Scientist: The target is a pectinesterase inhibitor domain-containing protein from Camellia sinensis.

Target sequence: MTRIVLLFVLFSLNYHSHADLIADTCQKSEYPDLCNSTLRSDPRSAKADATGLARIMLEAALIKASTTFNQVKKLLSKTTDPVLKEYLTTCTDLYESIVEEIPKAIQNVGSDNNEAIHQGDSAMTNADTCEGIFSEEPNKRKSPFTANNIAVQHLVAIAEDILASLG

Starting binder: DSDDDSDLDDFDDDDLAEIILDLLRIAGPDVVYLFLAQQVDPKIWEPILAAVKKRNPEAAEVVKQVIQEIEAQ

Structure prediction before any mutation:
Amino acid sequence: MTRIVLLFVLFSLNYHSHADLIADTCQKSEYPDLCNSTLRSDPRSAKADATGLARIMLEAALIKASTTFNQVKKLLSKTTDPVLKEYLTTCTDLYESIVEEIPKAIQNVGSDNNEAIHQGDSAMTNADTCEGIFSEEPNKRKSPFTANNIAVQHLVAIAEDILASLG
Amino acid sequence: DSDDDSDLDDFDDDDLAEIILDLLRIAGPDVVYLFLAQQVDPKIWEPILAAVKKRNPEAAEVVKQVIQEIEAQ
Repeated sequence: MTRIVLLFVLFSLNYHSHADLIADTCQKSEYPDLCNSTLRSDPRSAKADATGLARIMLEAALIKASTTFNQVKKLLSKTTDPVLKEYLTTCTDLYESIVEEIPKAIQNVGSDNNEAIHQGDSAMTNADTCEGIFSEEPNKRKSPFTANNIAVQHLVAIAEDILASLG
Repeated sequence: DSDDDSDLDDFDDDDLAEIILDLLRIAGPDVVYLFLAQQVDPKIWEPILAAVKKRNPEAAEVVKQVIQEIEAQ
């Protein structure tokens, strides 16, 4: 019993030491719960430094953006409402830009963090624009992608928070 | 109100193959590894691989290697 408790404590201390980097990183983030769930679900986070954590966040954002891009294209192909079709065509173009920008940001992580942040800002603006067009007068529609648009923005924002903290 | 509220519920094997080909082209096999391991039911990996092969046989070899790496874990 005593040795098992000691092994539990030593195991917890090791996880707490690296989880302190994840916990420290995420508590400074605008979205600490999403930061924690994303990083802790990726086994590469256990060995990553802060630059690696930012890269992991951008890769999660890329996956979300790529699935959203394909969801938008699929809905567009089924849509007959001309207003919704126009909005989905715009979102298709915006998400095409997002899935091109995030890999550029990933390439700049570590070598040019300010450029990575700039590219992330552009991706976030494009997701926000896709969300916002559905609310424009006079032809409002309910956005089918609110959760997706928010997730892309929040994942990129977390990555940018990490990169900005590295100075 | 079923248990099918995953982001991927509306996608068939052809849709998922297109996403995989996009991820492979844009970001490479490590991101495809993450996508398959975390978000795609292992039971549909072989049908997805067949759909990838139909579109791009060279990419299918890379995806096959990624699947083998996941299964070796």

Colleague: All structures and binding outcomes here come from prediction rather than measurement.

Scientist: What do the binder mutations D10→N and I19→L do?

Colleague: Computed binding goes down. N10 keeps the backbone hydrogen bond to target K74, while L19 stays on target T67 but trades N70 for S66. Binder F35 and Q38 also lose their contacts with target T67 and S41, respectively. Either mutation could be responsible.

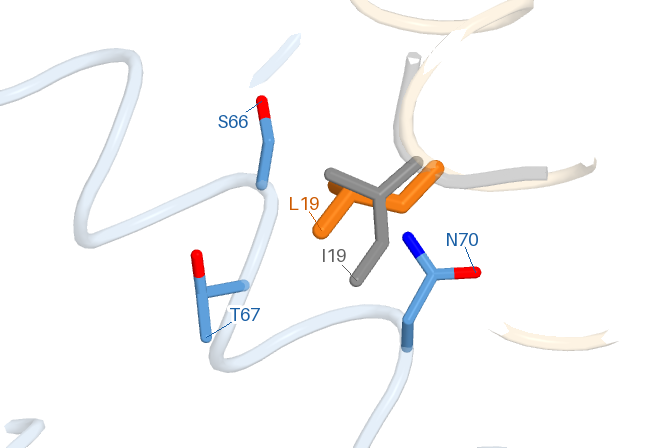
I19→L beside target S66, T67 and N70, with the old side chain gray, the new one orange and target residues blue. Each close-up shows one of several predicted models, with close polar atoms joined by dashes; a bond that most other predictions lack is treated as absent in the text.

Scientist: Back on the starting design, what about D7→Y with L23→H?

Colleague: That is a far poorer predicted binder, and it cannot be placed reliably. Tyrosine cannot reproduce D7's salt bridge to target K64, and polar histidine may suit target I63 and S66 less well than leucine does.

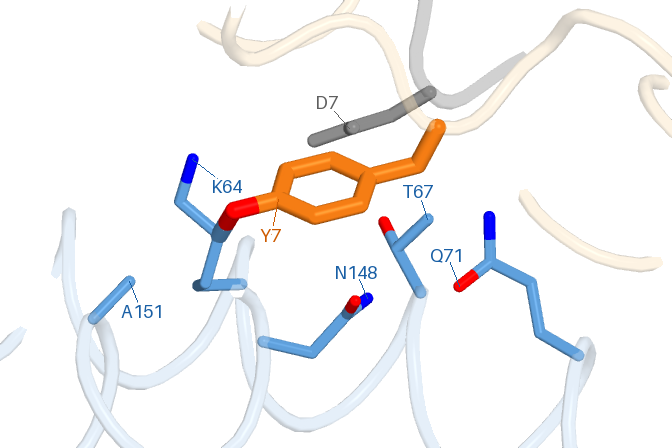
D7→Y with target K64, T67, Q71, N148 and A151.

Scientist: And I19→T with V31→I?

Colleague: Computed binding is about level, so neither is kept. T19 replaces packing on target T67 and N70 with an S66 contact and a hydrogen bond to N70. The larger I31 reaches target L62 as well as E59 and I63.

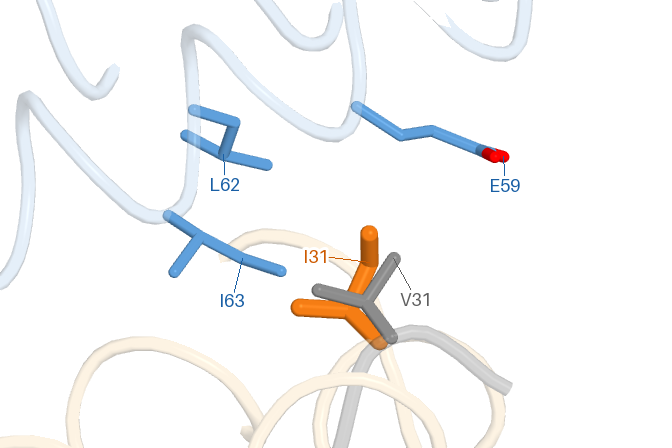
V31→I with target E59, L62 and I63.

Scientist: How do D22→K and V31→L fare?

Colleague: The pair is computed to be unfavorable, with an uncertain pose. Lysine reverses the charge of a residue that hydrogen-bonds to target N70, and leucine may fit against target E59 and I63 less well than the beta-branched valine or isoleucine.

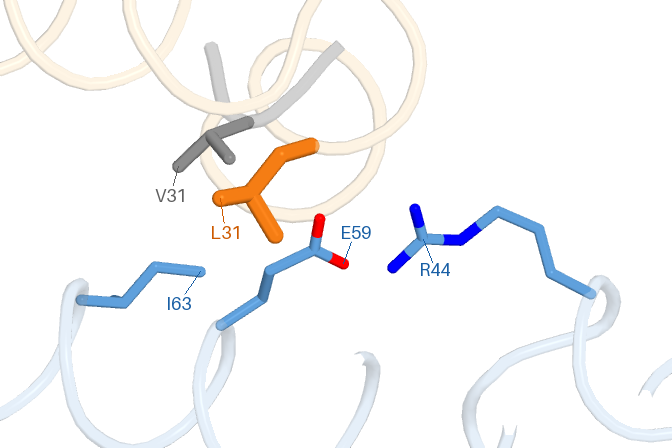
V31→L with target R44, E59 and I63.

Scientist: What happens with I20→V and I48→V?

Colleague: Predicted binding hardly moves, and the start remains the running best. Each side chain loses a carbon, but neither touches the target consistently before or after.

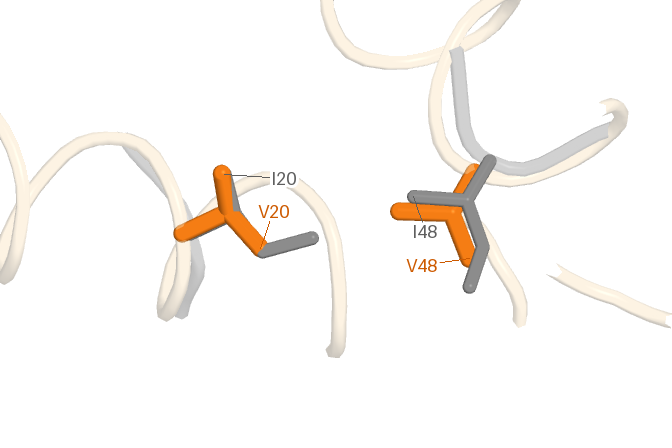
I20→V and I48→V, with no target residue near enough to draw.

Scientist: What about I26→L with F35→N?

Colleague: Computed binding drops, and no dependable pose emerges. I26 normally rests against target L62, V99 and P103, and F35 against target I63 and T67. Reshaping one side chain and making the other small and polar probably disturbs this largely hydrophobic packing.

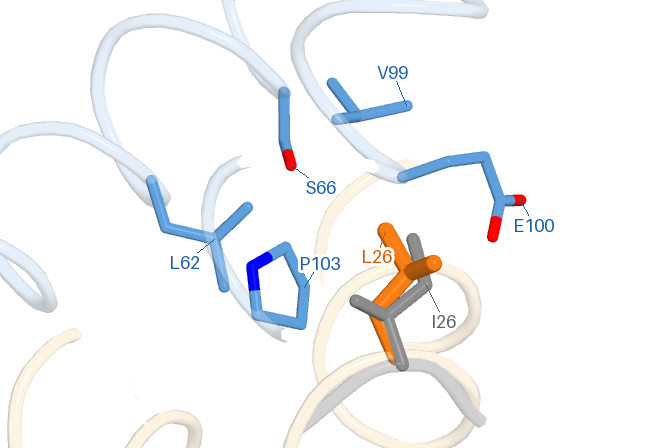
I26→L with target L62, S66, V99, E100 and P103.

Scientist: And F11→L alone?

Colleague: It gives a better predicted binder, the new running best. In this loop, leucine keeps target N70 and Q71 but leaves K74, which gains a salt bridge with binder D12. Removing the ring may give that pair room. Elsewhere, binder L23 shifts from target S66 to L62 and binder L34 meets target D42, though binder I26 loses target V99.

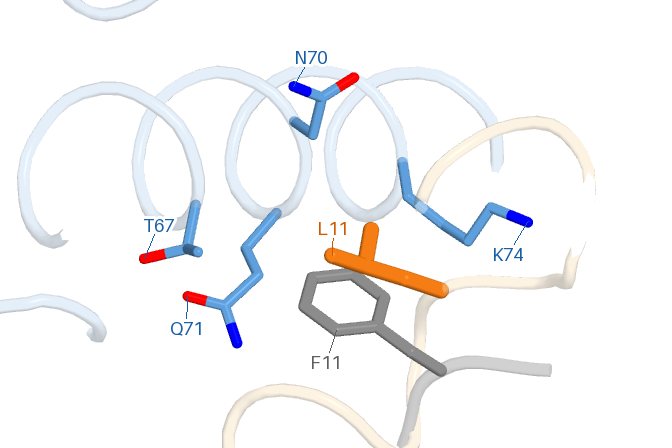
F11→L with target T67, N70, Q71 and K74.

Scientist: Building on that, what do L11→N and A27→K do?

Colleague: Computed binding falls sharply, leaving the pose unresolved. Asparagine may not replace leucine's packing on target N70 and Q71. Binder A27 sits against target E59, where lysine might be too bulky despite its complementary charge.

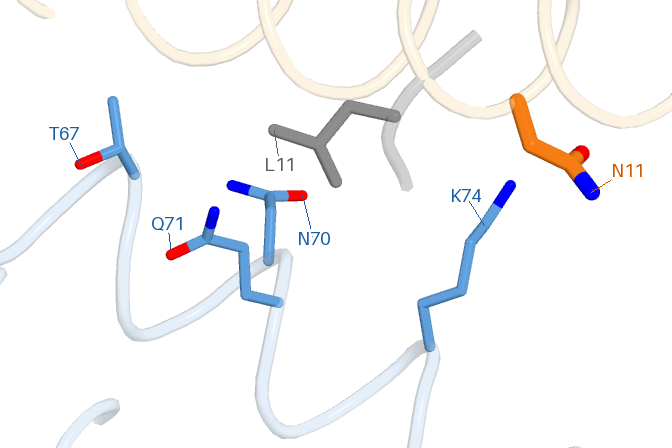
L11→N laid onto the earlier design's pose, with target T67, N70, Q71 and K74.

Scientist: How about L11→V with D30→A?

Colleague: This is a much poorer predicted binder, with no trustworthy placement. Valine may be too short to cover target N70 and Q71, and alanine removes a negative charge beside target R44.

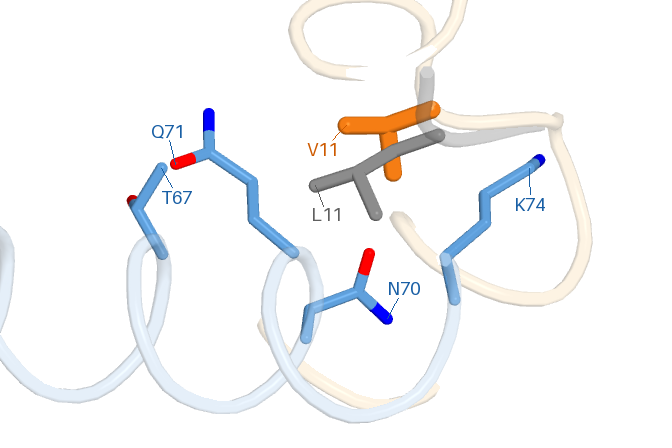
L11→V with target T67, N70, Q71 and K74.

Scientist: And L11→K with L23→D?

Colleague: They are computed to be strongly unfavorable, and the new contacts cannot be assigned. Both packing leucines become charged. Aspartate against the hydrophobic target residues L62 and I63 is plausibly costly, although the round does not isolate it.

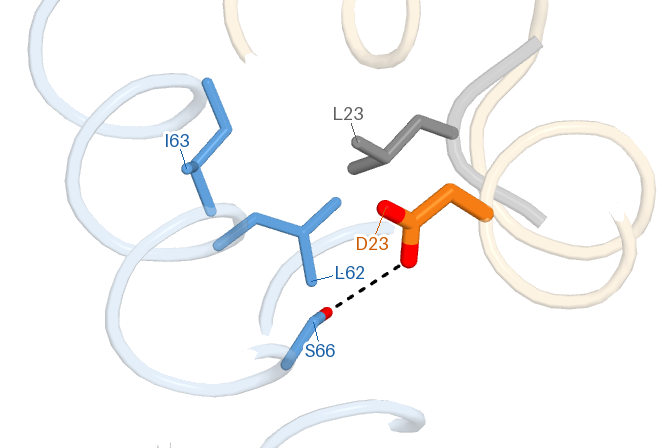
L23→D with target L62, I63 and S66.

Scientist: What comes of D12→E and D15→E?

Colleague: Computed binding declines. E15 keeps its salt bridge to target K74 and adds packing, but E12 only grazes that lysine, losing its bridge. The bridge from binder D7 to target K64 also goes. Length seems to matter even when charge is preserved.

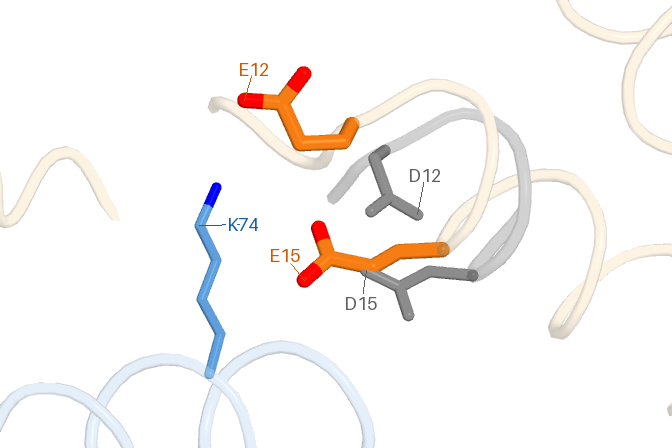
D15→E and D12→E with target K74.

Scientist: Still on the F11→L design, what about D7→N with I26→R?

Colleague: Computed binding rises greatly, making this the running best. N7 loses the salt bridge to target K64 but keeps the backbone hydrogen bond to Q71. R26 leaves target L62, packs against V99 and P103, and hydrogen-bonds to the V99 backbone. Arginine's long stem and polar tip may suit that spot, but the gain belongs to the pair.

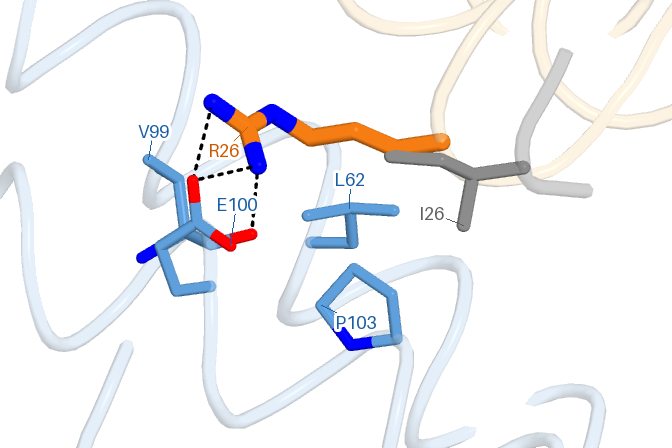
I26→R with target L62, V99, E100 and P103.

Scientist: From there, how do N7→D and Q39→L fare?

Colleague: They make a poorer predicted binder. D7 keeps the bond to target Q71 without regaining K64, and L39 loses glutamine's faint touch on target I63. Binder L8 and F35 come off target T67, and binder Q38 loses its bond to target S41.

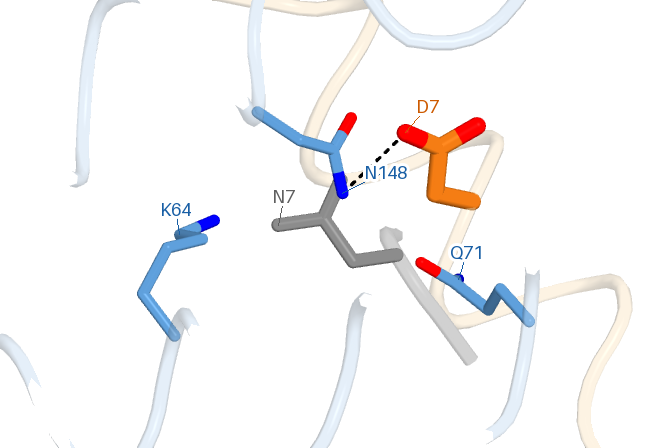
N7→D with target K64, Q71 and N148.

Scientist: And N7→D paired with D30→S?

Colleague: That combination is computed to be favorable and becomes the running best. Where D30 only brushes target R44, S30 hydrogen-bonds to both R44 and E59. Binder Y33 gains target D42 and R44, and binder Q73 gains target P43. D7 has no lasting contact, and binder L8, F35 and Q38 lose the same contacts as in the previous round. Since both rounds share N7→D, serine is the likelier contributor, perhaps because a neutral hydroxyl can sit between opposite charges.

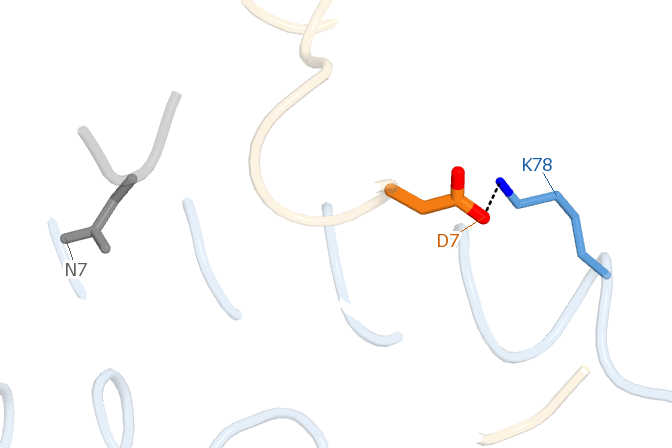
N7→D with target K78, the old binder laid onto the new pose.

Scientist: What do D9→A and E58→K do?

Colleague: Computed binding is essentially unchanged, so neither carries forward. A9 picks up a contact with target K74, while binder position 58 makes no stable contact either way.

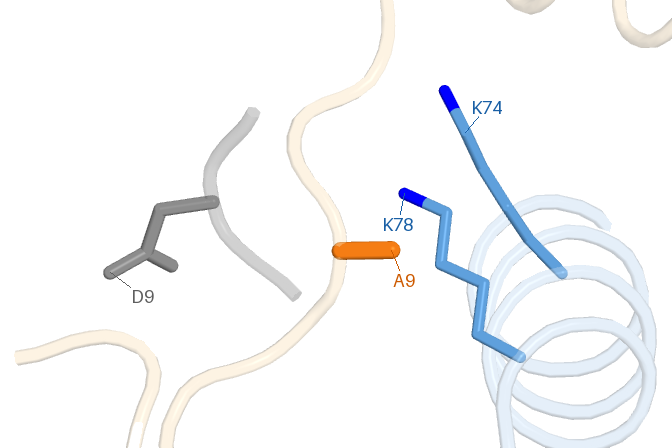
D9→A with target K74 and K78, the old binder laid onto the new pose.

Scientist: And K43→E?

Colleague: Computed binding goes down. Binder S30 loses its hydrogen bonds to target R44 and E59, although binder L8, R26 and Q38 regain contacts. Neither K43 nor E43 steadily touches the target, so direct contacts do not explain the shift.

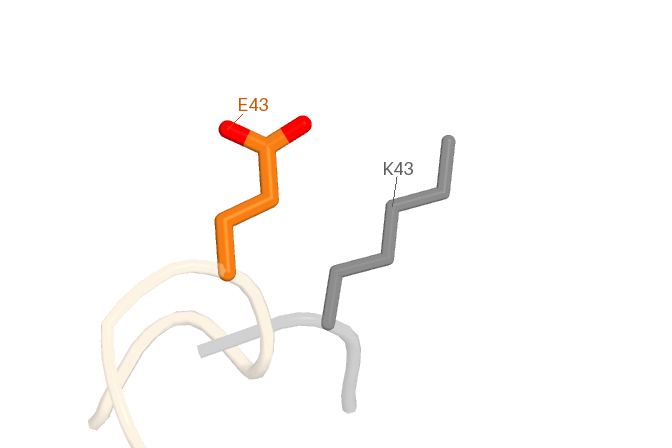
K43→E, with no target residue near enough to draw.

Scientist: Which design is best overall?

Colleague: The one carrying F11→L, I26→R and D30→S, with position 7 back to aspartate. It is a far better predicted binder than the start, with a confidently modelled interface.

Its sequence: DSDDDSDLDDLDDDDLAEIILDLLRRAGPSVVYLFLAQQVDPKIWEPILAAVKKRNPEAAEVVKQVIQEIEAQ

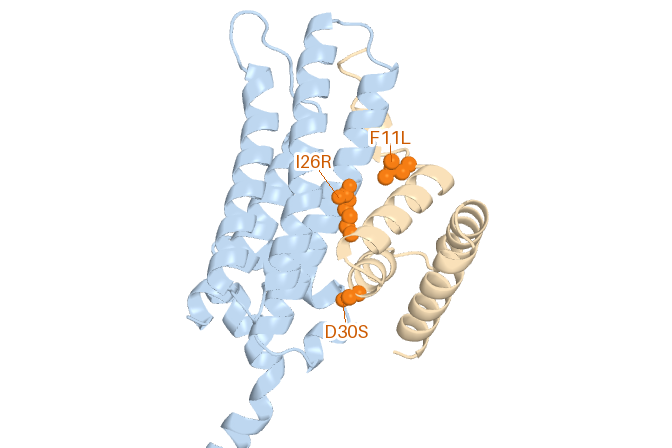
The final complex, with the target pale blue, the binder pale orange and side chains that differ from the start as orange spheres.

Scientist: What does this target want from a binder?

Colleague: The predictions favor a hydrophobic center, with binder L23, V31, L34 and F35 around target I63, and binder I19 on target T67 and N70. Polar contacts flank it: binder S30 offers a small hydroxyl to target R44 and E59, binder D22 hydrogen-bonds to target S66, and binder D15 and D10 hold target K74 through a salt bridge and a backbone hydrogen bond. They also favor leucine at binder position 11, against target Q71, and probably arginine at 26, against target V99.

They argue against polar or charged residues at binder positions 11, 23 and 35, valine at 11, lysine at 22 or 27, and longer acids at 12 and 15, though all those warnings come from paired mutations. Only K43→E is computed to be unfavorable on its own, which suggests that positions outside the interface need care too.